The binder covers a mostly helical patch of a cysteine-rich repeat protein from Pseudomonas pohangensis, where a tyrosine and an alanine lie among charged and polar side chains.

Target sequence: MKKFFCALLITALLPSVSQAGNPALCYSIKNQDQKNQCLAVTQNQKALCYSIKDSDMKNACLAQVGGEQSRCYSIKDREQKERCLAEY

Starting nanobody, numbered sequentially: QVQLQESGGGLVQAGGSLRLSCAASGRTFGIPEMGWYRQAPGKERELVATILDDGNANYADSVRGRFTIARDNAKNTVYLQMNSLNPEDTAVYYCNAEKLVDGGLTVETYWGQGTQVTVSS

Modelled complex:
């Protein structure tokens, strides 16, 4: 059984863990915010989080890449907030 | 190069208020985030509050509702209004700025020298 890292395979859209990965898959993403989040996570590159325009996605990115749980509380969508907090 | 200068620290009684200021100077373009961290003796430095250049603010649980962060982009200055202070707020408060460099691909992190806040009971 060949597994991607943890739950980071492309199954769900974007990886939601803060570990370096393979950014090659990110370049096929058409949505710019999702692409920037993918690249930020796979390259551990916080700078790309600042380019995300959707506020909830930006905060999730900064929490994940920067390791700052408090940003999860700034997420407005309850499901996204709960996912963010669950990674702590 | 960015230089950060804090001011406004001092001694205050429990229940009191202080307002911290931090002015950025030097090459201050491309600073998407500024904020405040604090470090009490024997403890790790911890986030207090940060604010993005669009005004979106983030607070540690321990200060939410008591502290307010604000930012004046024209002056490259960040402020921390601290109300309802208690002795657990005693720490050195450090200003922080995250600057984008290398065409937006790298973050450079800058710190001030710190300002002491002491809350007596």
């Amino acid at each position: 059984m060949k597994k991607f890292f943890c739950a980071l395979l492309i199954t769900a859209l974007l990886p939601s863990v803060s570990q370096a990965g393979n950014p090659a898959l990110c370049y096929s993403i058409k949505n710019q915010d999702q692409k920037n989040q993918c690249l930020a996570v796979t390259q551990n590159q916080k700078a790309l989080c600042y380019s995300i325009k959707d506020s909830d996605m930006k905060n999730a990115c900064l929490a994940q890449v920067g390791g700052e749980q408090s940003r999860c509380y700034s997420i407005k969508d309850r499901e996204q907030k709960e996912r963010c907090l669950a990674e702590y | 190069q960015v230089q950060l200068q804090e001011s406004g620290g001092g001694l205050v009684q429990a229940g009191g208020s202080l307002r911290l200021s931090c002015a950025a100077s030097g090459r201050t373009f491309g600073i998407p985030e500024m904020g405040w961290y604090r470090q009490a003796p024997g403890k790790e430095r911890e986030l207090v509050a940060t604010i993005l250049d669009d005004g979106n603010a983030n607070y540690a649980d321990s200060v939410r509702g008591r502290f307010t962060i604000a930012r004046d982009n024209a002056k490259n200055t960040v402020y921390l209004q601290m109300n309802s202070l208690n002795p657990e707020d005693t720490a050195v408060y450090y200003c922080n700025a995250e600057k984008l460099v290398d065409g937006g691909l790298t973050v450079e992190t800058y710190w001030g020298q710190g300002t002491q806040v002491t809350v007596s009971s």

Every structure and binding verdict here comes from computation, not experiment. Each candidate is built on the baseline, the best design so far, and compared with it.

## Positions 54 and 98

Problem: The binder's Asp54 (CDR2) and Glu98 (CDR3) form salt bridges with target Lys58 and Lys46, respectively. What follows from changing aspartate 54 to asparagine and glutamate 98 to alanine?

Solution: Computed binding goes down sharply, and the binder cannot be placed reliably. Removing both charges probably weakens attraction to the lysines, though neither edit is tested alone. The baseline stays.

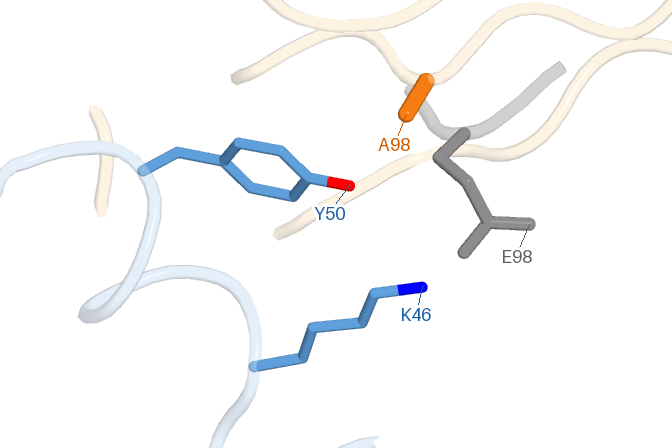
Glutamate 98 to alanine near target Lys46 and Tyr50, with the old side chain gray, the new one orange and target residues blue. In every panel, a dashed line is a polar contact in that particular model; the description keeps to bonds found in a majority of the models.

## Position 50

Problem: The binder's Thr50 (CDR2) only grazes target Arg71. How does threonine 50 to valine fare?

Solution: It underperforms in silico and is dropped. Valine also grazes Arg71, while binder Asn58 loses its hydrogen bond to target Ser70. The two side chains are similar in shape, so threonine's hydroxyl may suit these polar surroundings.

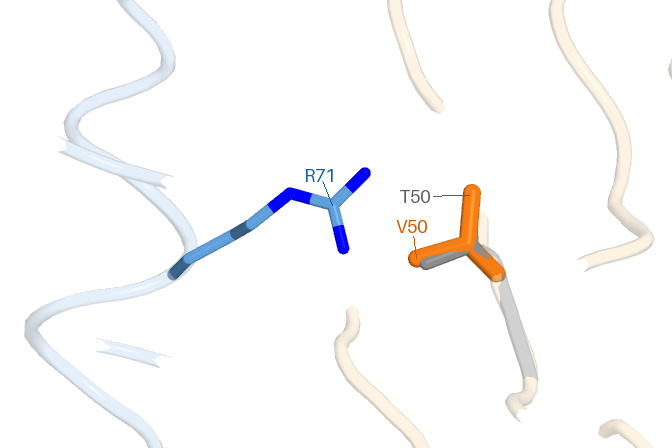
Threonine 50 to valine near target Arg71, with the old binder laid onto the new pose.

## Position 52

Problem: The binder's Leu52 (CDR2) rests against target Tyr50. What does leucine 52 to methionine do?

Solution: The edit is predicted to be neutral and is not kept. Methionine reaches target Lys58 as well as Tyr50, and contacts form elsewhere, but hydrogen bonds to target Ser70 and Ser74 disappear. Gains and losses may cancel.

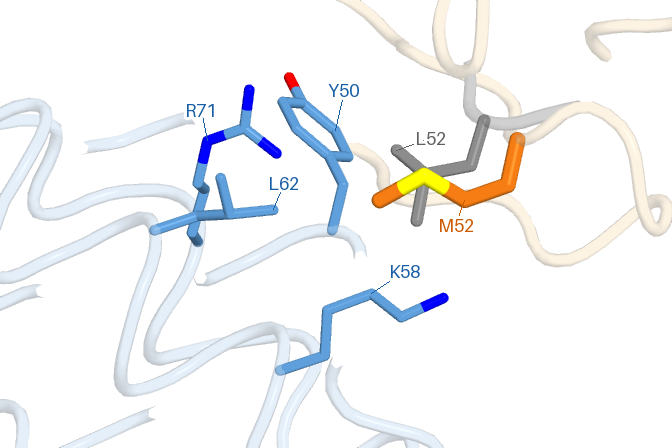
Leucine 52 to methionine among target Tyr50, Lys58, Leu62 and Arg71.

## Position 106

Problem: The binder's Thr106 (CDR3) brushes target Ala47. Does threonine 106 to lysine matter?

Solution: Predicted affinity is essentially unchanged, so the baseline stands. Lysine makes the same faint contact, and its charge probably finds no partner.

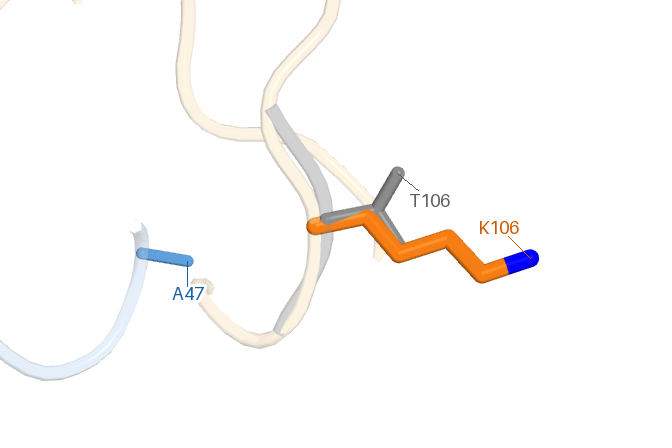
Threonine 106 to lysine near target Ala47, with the old binder laid onto the new pose.

## Position 104

Problem: The binder's Gly104 (CDR3) lies just within reach of target Ala47. What comes of glycine 104 to valine?

Solution: Computed binding holds level, and glycine stays. Valine makes no lasting contact with the target. Binder Leu105 loses its backbone hydrogen bond to target Gln45, perhaps offset by binder Leu52 meeting target Leu62.

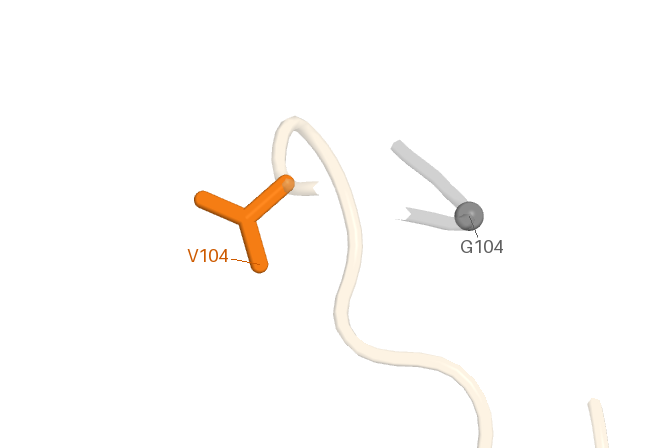
Glycine 104 to valine, with the old binder laid onto the new pose and no target residue close enough to draw.

## Position 33

Problem: The binder's Glu33 (CDR1) lies against target Tyr50, hydrogen bonds to it and forms a salt bridge with target Arg71. What is the effect of glutamate 33 to alanine?

Solution: The edit is predicted to diminish binding and is discarded. Alanine still touches Tyr50 but cannot make the polar links. Binder Thr50 and Glu98 pick up hydrogen bonds to target Arg71 and Tyr50, respectively, apparently too little compensation. Target Glu68 also loses its hydrogen bond to binder Tyr37 and now sits near the like-charged Glu98.

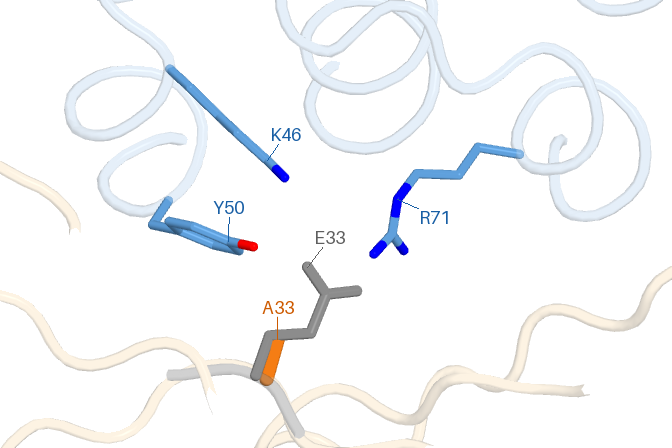
Glutamate 33 to alanine near target Lys46, Tyr50 and Arg71.

## Position 50 again

Problem: The binder's Thr50 has only marginal contact with target Arg71. How does threonine 50 to tyrosine compare?

Solution: Predicted affinity is lower, so threonine remains. The new ring leans on Arg71, and the residue hydrogen bonds to target Asn59 and Ser74. However, binder Leu52 leaves the target's Tyr50, and hydrogen bonds to target Glu68 and Ser70 vanish. Together with the valine result, this suggests a site suited to something both small and polar.

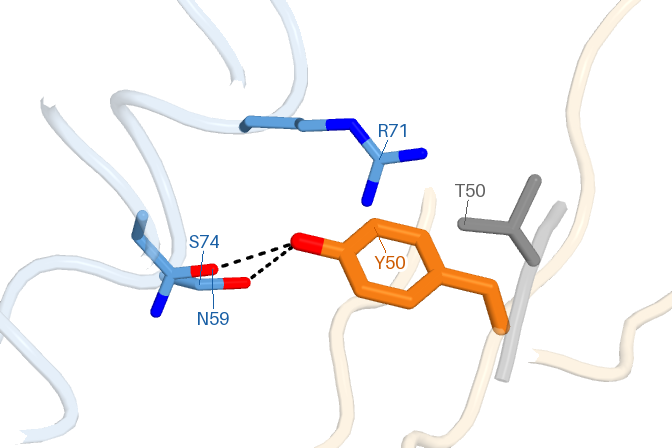
Threonine 50 to tyrosine among target Asn59, Arg71 and Ser74.

## Position 32

Problem: The binder's Pro32 (CDR1) sits against target Tyr50. What happens with proline 32 to glycine?

Solution: Computed binding goes down, and the edit is set aside. Glycine has no consistent contact with the target, probably because it lacks side-chain carbons to lay against the aromatic ring.

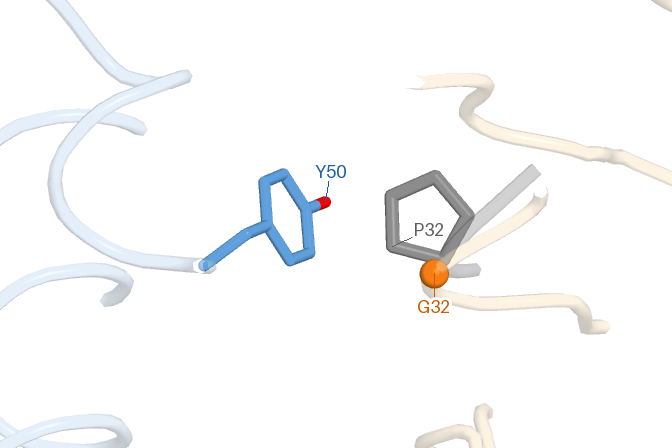
Proline 32 to glycine beside target Tyr50.

## Positions 32 and 33

Problem: The binder's Pro32 and Glu33 both touch target Tyr50, and Glu33 also hydrogen bonds to it and pairs with target Arg71. What about proline 32 to tryptophan with glutamate 33 to leucine?

Solution: The pair is predicted to be strongly deleterious and is dropped. No trustworthy complex emerges. Leucine cannot supply glutamate's polar bonds and tryptophan may crowd the site, but their effects cannot be separated.

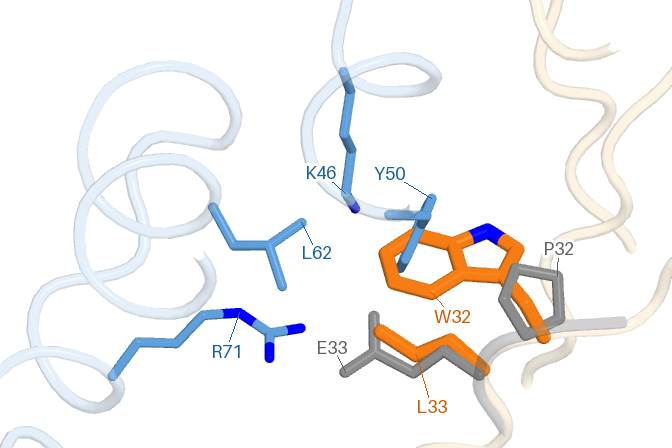
Proline 32 to tryptophan and glutamate 33 to leucine, laid onto the earlier pose near target Lys46, Tyr50, Leu62 and Arg71.

## Position 106 again

Problem: The binder's Thr106 skims target Ala47. Does threonine 106 to isoleucine make a difference?

Solution: The candidate ties with the baseline in silico and is not adopted. Isoleucine, like lysine, scarcely reaches Ala47, suggesting that this side chain lies outside the working interface.

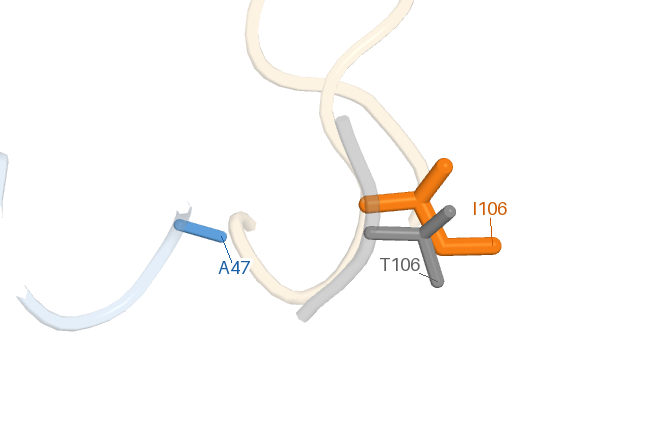
Threonine 106 to isoleucine near target Ala47.

## Position 58

Problem: The binder's Asn58 (CDR2) nestles against target Ser70 and Arg71, hydrogen bonding to the serine and to the arginine's backbone. What does asparagine 58 to proline do?

Solution: Predicted affinity stays about the same, and asparagine is retained. Proline touches Arg71 without those hydrogen bonds. In the binder's framework, Tyr37 settles against target Glu68 and Leu47 against Arg71, which may make up the difference.

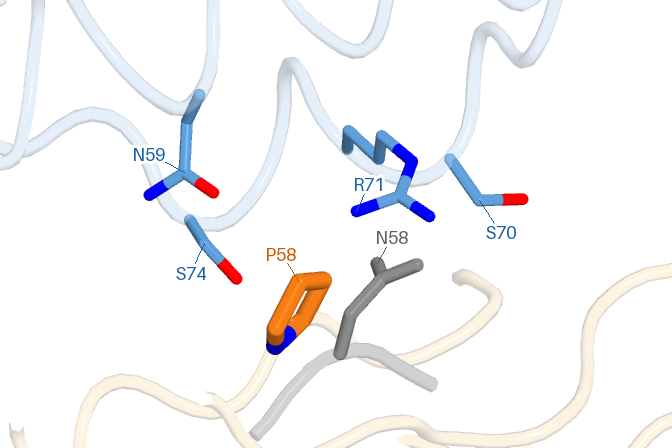
Asparagine 58 to proline near target Asn59, Ser70, Arg71 and Ser74.

## Positions 52 and 57

Problem: In the binder's CDR2, Leu52 contacts target Tyr50, and Ala57 makes a backbone hydrogen bond to target Ser74. How do leucine 52 to lysine and alanine 57 to serine fare together?

Solution: They underperform badly in silico, leaving the binder's position uncertain, and neither is kept. A positive charge near target Lys58 and Arg71 could be repelled, although the serine may also contribute.

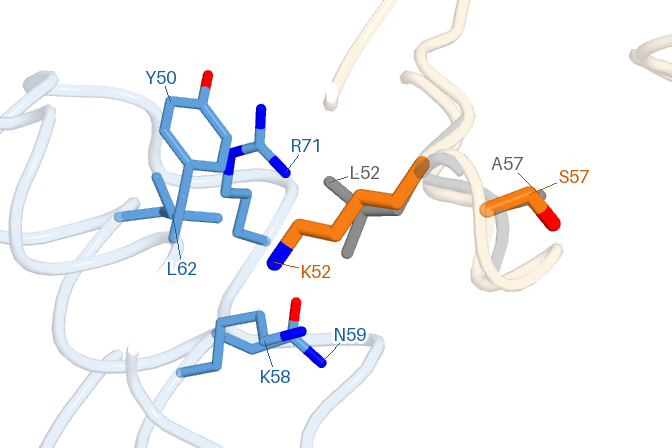
Leucine 52 to lysine and alanine 57 to serine, laid onto the earlier pose near target Tyr50, Lys58, Leu62 and Arg71.

## Positions 105 and 106

Problem: In the binder's CDR3, Leu105 hydrogen bonds through its backbone to target Gln45, and Thr106 grazes target Ala47. What follows from leucine 105 to arginine with threonine 106 to glutamate?

Solution: The pair is predicted to be neutral, leaving the baseline in place. Arginine only brushes Gln45 and Ala47, without the hydrogen bond, and glutamate remains at the fringe of Ala47. This stretch probably tolerates charge because its side chains are exposed.

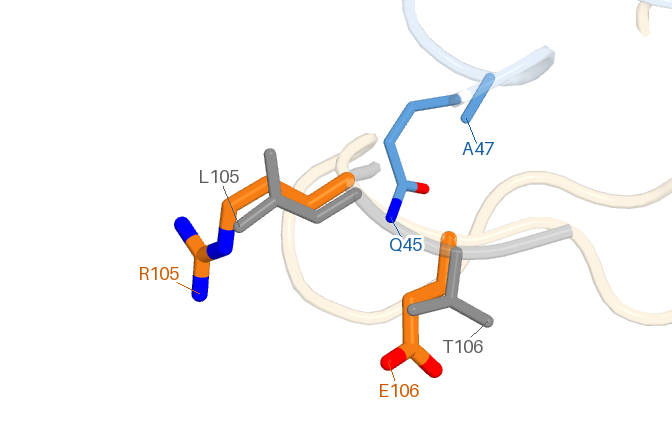
Leucine 105 to arginine and threonine 106 to glutamate near target Gln45 and Ala47.

## Position 59

Problem: The binder's Tyr59 (CDR2) makes glancing contact with target Ser70. What is the effect of tyrosine 59 to phenylalanine?

Solution: Computed binding goes up, and this candidate becomes the baseline. Without the hydroxyl, the ring still only grazes Ser70, while binder Leu52 gains contact with target Leu62. That contact also appears in the neutral candidate with valine at 104, so the contacts do not readily explain the gain.

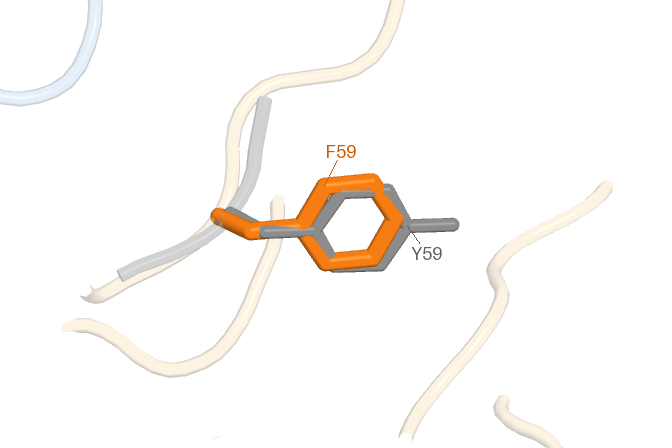
Tyrosine 59 to phenylalanine, with no target residue close enough to draw.

## Position 32 again

Problem: The binder's Pro32 lies against target Tyr50. How does proline 32 to lysine compare?

Solution: Computed binding hardly moves, so proline stays. Lysine preserves the Tyr50 contact, and binder Glu98 now touches that residue too. Lysine's carbon chain probably provides the surface that glycine lacks.

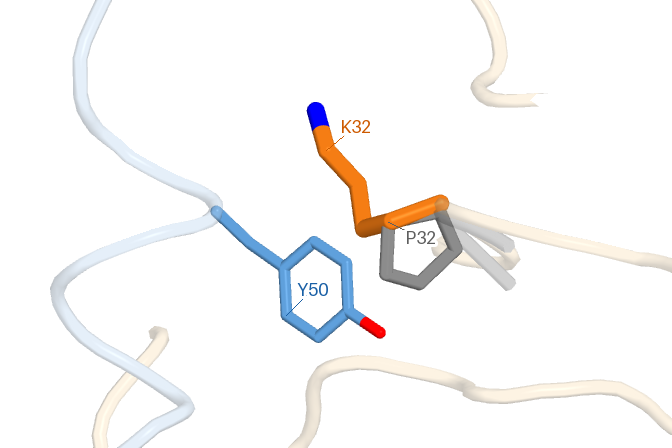
Proline 32 to lysine beside target Tyr50.

## Positions 52 and 105

Problem: The binder's Leu52 now touches target Tyr50 and Leu62, and its Leu105 makes a backbone hydrogen bond to target Gln45. What comes of leucine 52 to phenylalanine with leucine 105 to isoleucine?

Solution: The pair is predicted to boost binding, and both edits enter the baseline. Phenylalanine spans target Tyr50, Lys58 and Leu62, while isoleucine keeps the Gln45 bond. Binder Tyr37 gains contact with target Glu68 and a hydrogen bond to Arg71, and the backbone of binder Leu47 bonds to target Ser70.

Meanwhile, binder Asp54 loses its salt bridge to Lys58, and binder Asn56 its hydrogen bonds to target Ser55 and Asn59. A broad ring may fill this partly hydrophobic patch better than leucine or methionine, but neither edit can be credited alone.

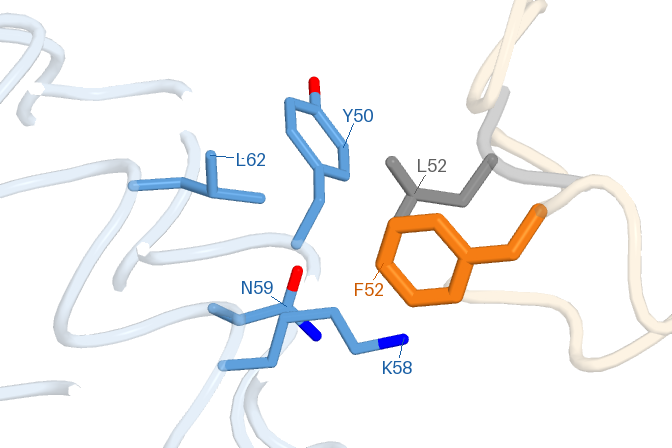
Leucine 52 to phenylalanine among target Tyr50, Lys58, Asn59 and Leu62.

## Position 107

Problem: The binder's Val107 (CDR3) fits against target Lys46, Ala47 and Tyr50. What does valine 107 to asparagine do?

Solution: Predicted affinity is lower, and valine is retained. Asparagine keeps only the Ala47 contact. Despite some new contacts elsewhere, backbone hydrogen bonds from binder Ile105 to target Gln45 and from binder Asp61 to target Tyr73 are lost. A polar amide probably matches this carbon-rich surface poorly.

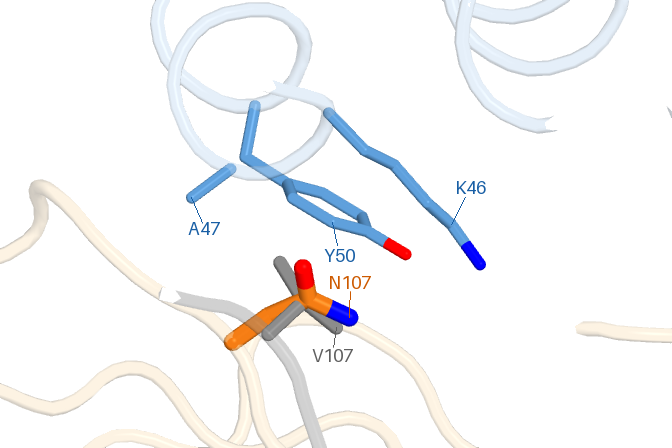
Valine 107 to asparagine near target Lys46, Ala47 and Tyr50.

## Positions 50 and 52

Problem: The binder's Thr50 brushes target Arg71, and its Phe52 covers target Tyr50, Lys58 and Leu62. What happens with threonine 50 to aspartate and phenylalanine 52 to aspartate?

Solution: Computed binding goes down steeply, no dependable arrangement is found, and the baseline stands. Despite the basic target residues nearby, burying neighboring acids while giving up the ring is probably costly. Each edit's share is unknown.

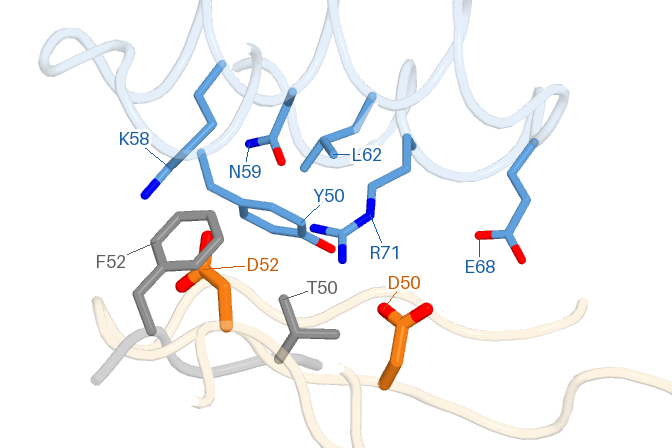
Threonine 50 to aspartate and phenylalanine 52 to aspartate near target Tyr50, Lys58, Leu62 and Arg71.

## What the predictions favor

The best design carries tyrosine 59 to phenylalanine, leucine 52 to phenylalanine and leucine 105 to isoleucine. It far outperforms the start in silico, with moderate confidence in its modelled interface.

Final sequence: QVQLQESGGGLVQAGGSLRLSCAASGRTFGIPEMGWYRQAPGKERELVATIFDDGNANFADSVRGRFTIARDNAKNTVYLQMNSLNPEDTAVYYCNAEKLVDGGITVETYWGQGTQVTVSS

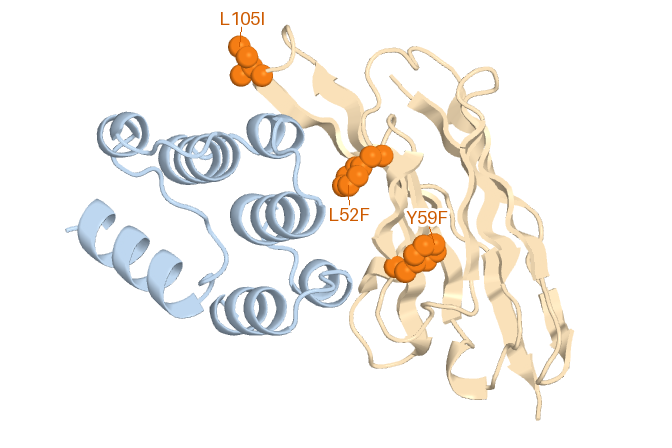
The final complex, with the target pale blue, the binder pale orange and side chains that differ from the start as orange spheres.

The predictions favor surrounding target Tyr50 with carbon-rich side chains: proline or lysine at binder position 32, valine at 107 and a hydrophobic residue at 52, with phenylalanine in the best design. They also favor binder Glu33, which links target Tyr50 and Arg71, a small polar threonine at 50, and phenylalanine over tyrosine at 59.

In the final model, binder Glu98 and Asp61 pair with target Lys46 and Lys81, respectively, while framework Tyr37 and Leu47 hold the target around Glu68, Ser70 and Arg71. Binder positions 58 and 104 to 106 appear more forgiving.

The predictions argue against glycine at 32, alanine at 33, valine or tyrosine at 50, asparagine at 107, and neutralizing Asp54 and Glu98 together. Charge at 52 is also suspect, though it is tested only alongside other edits.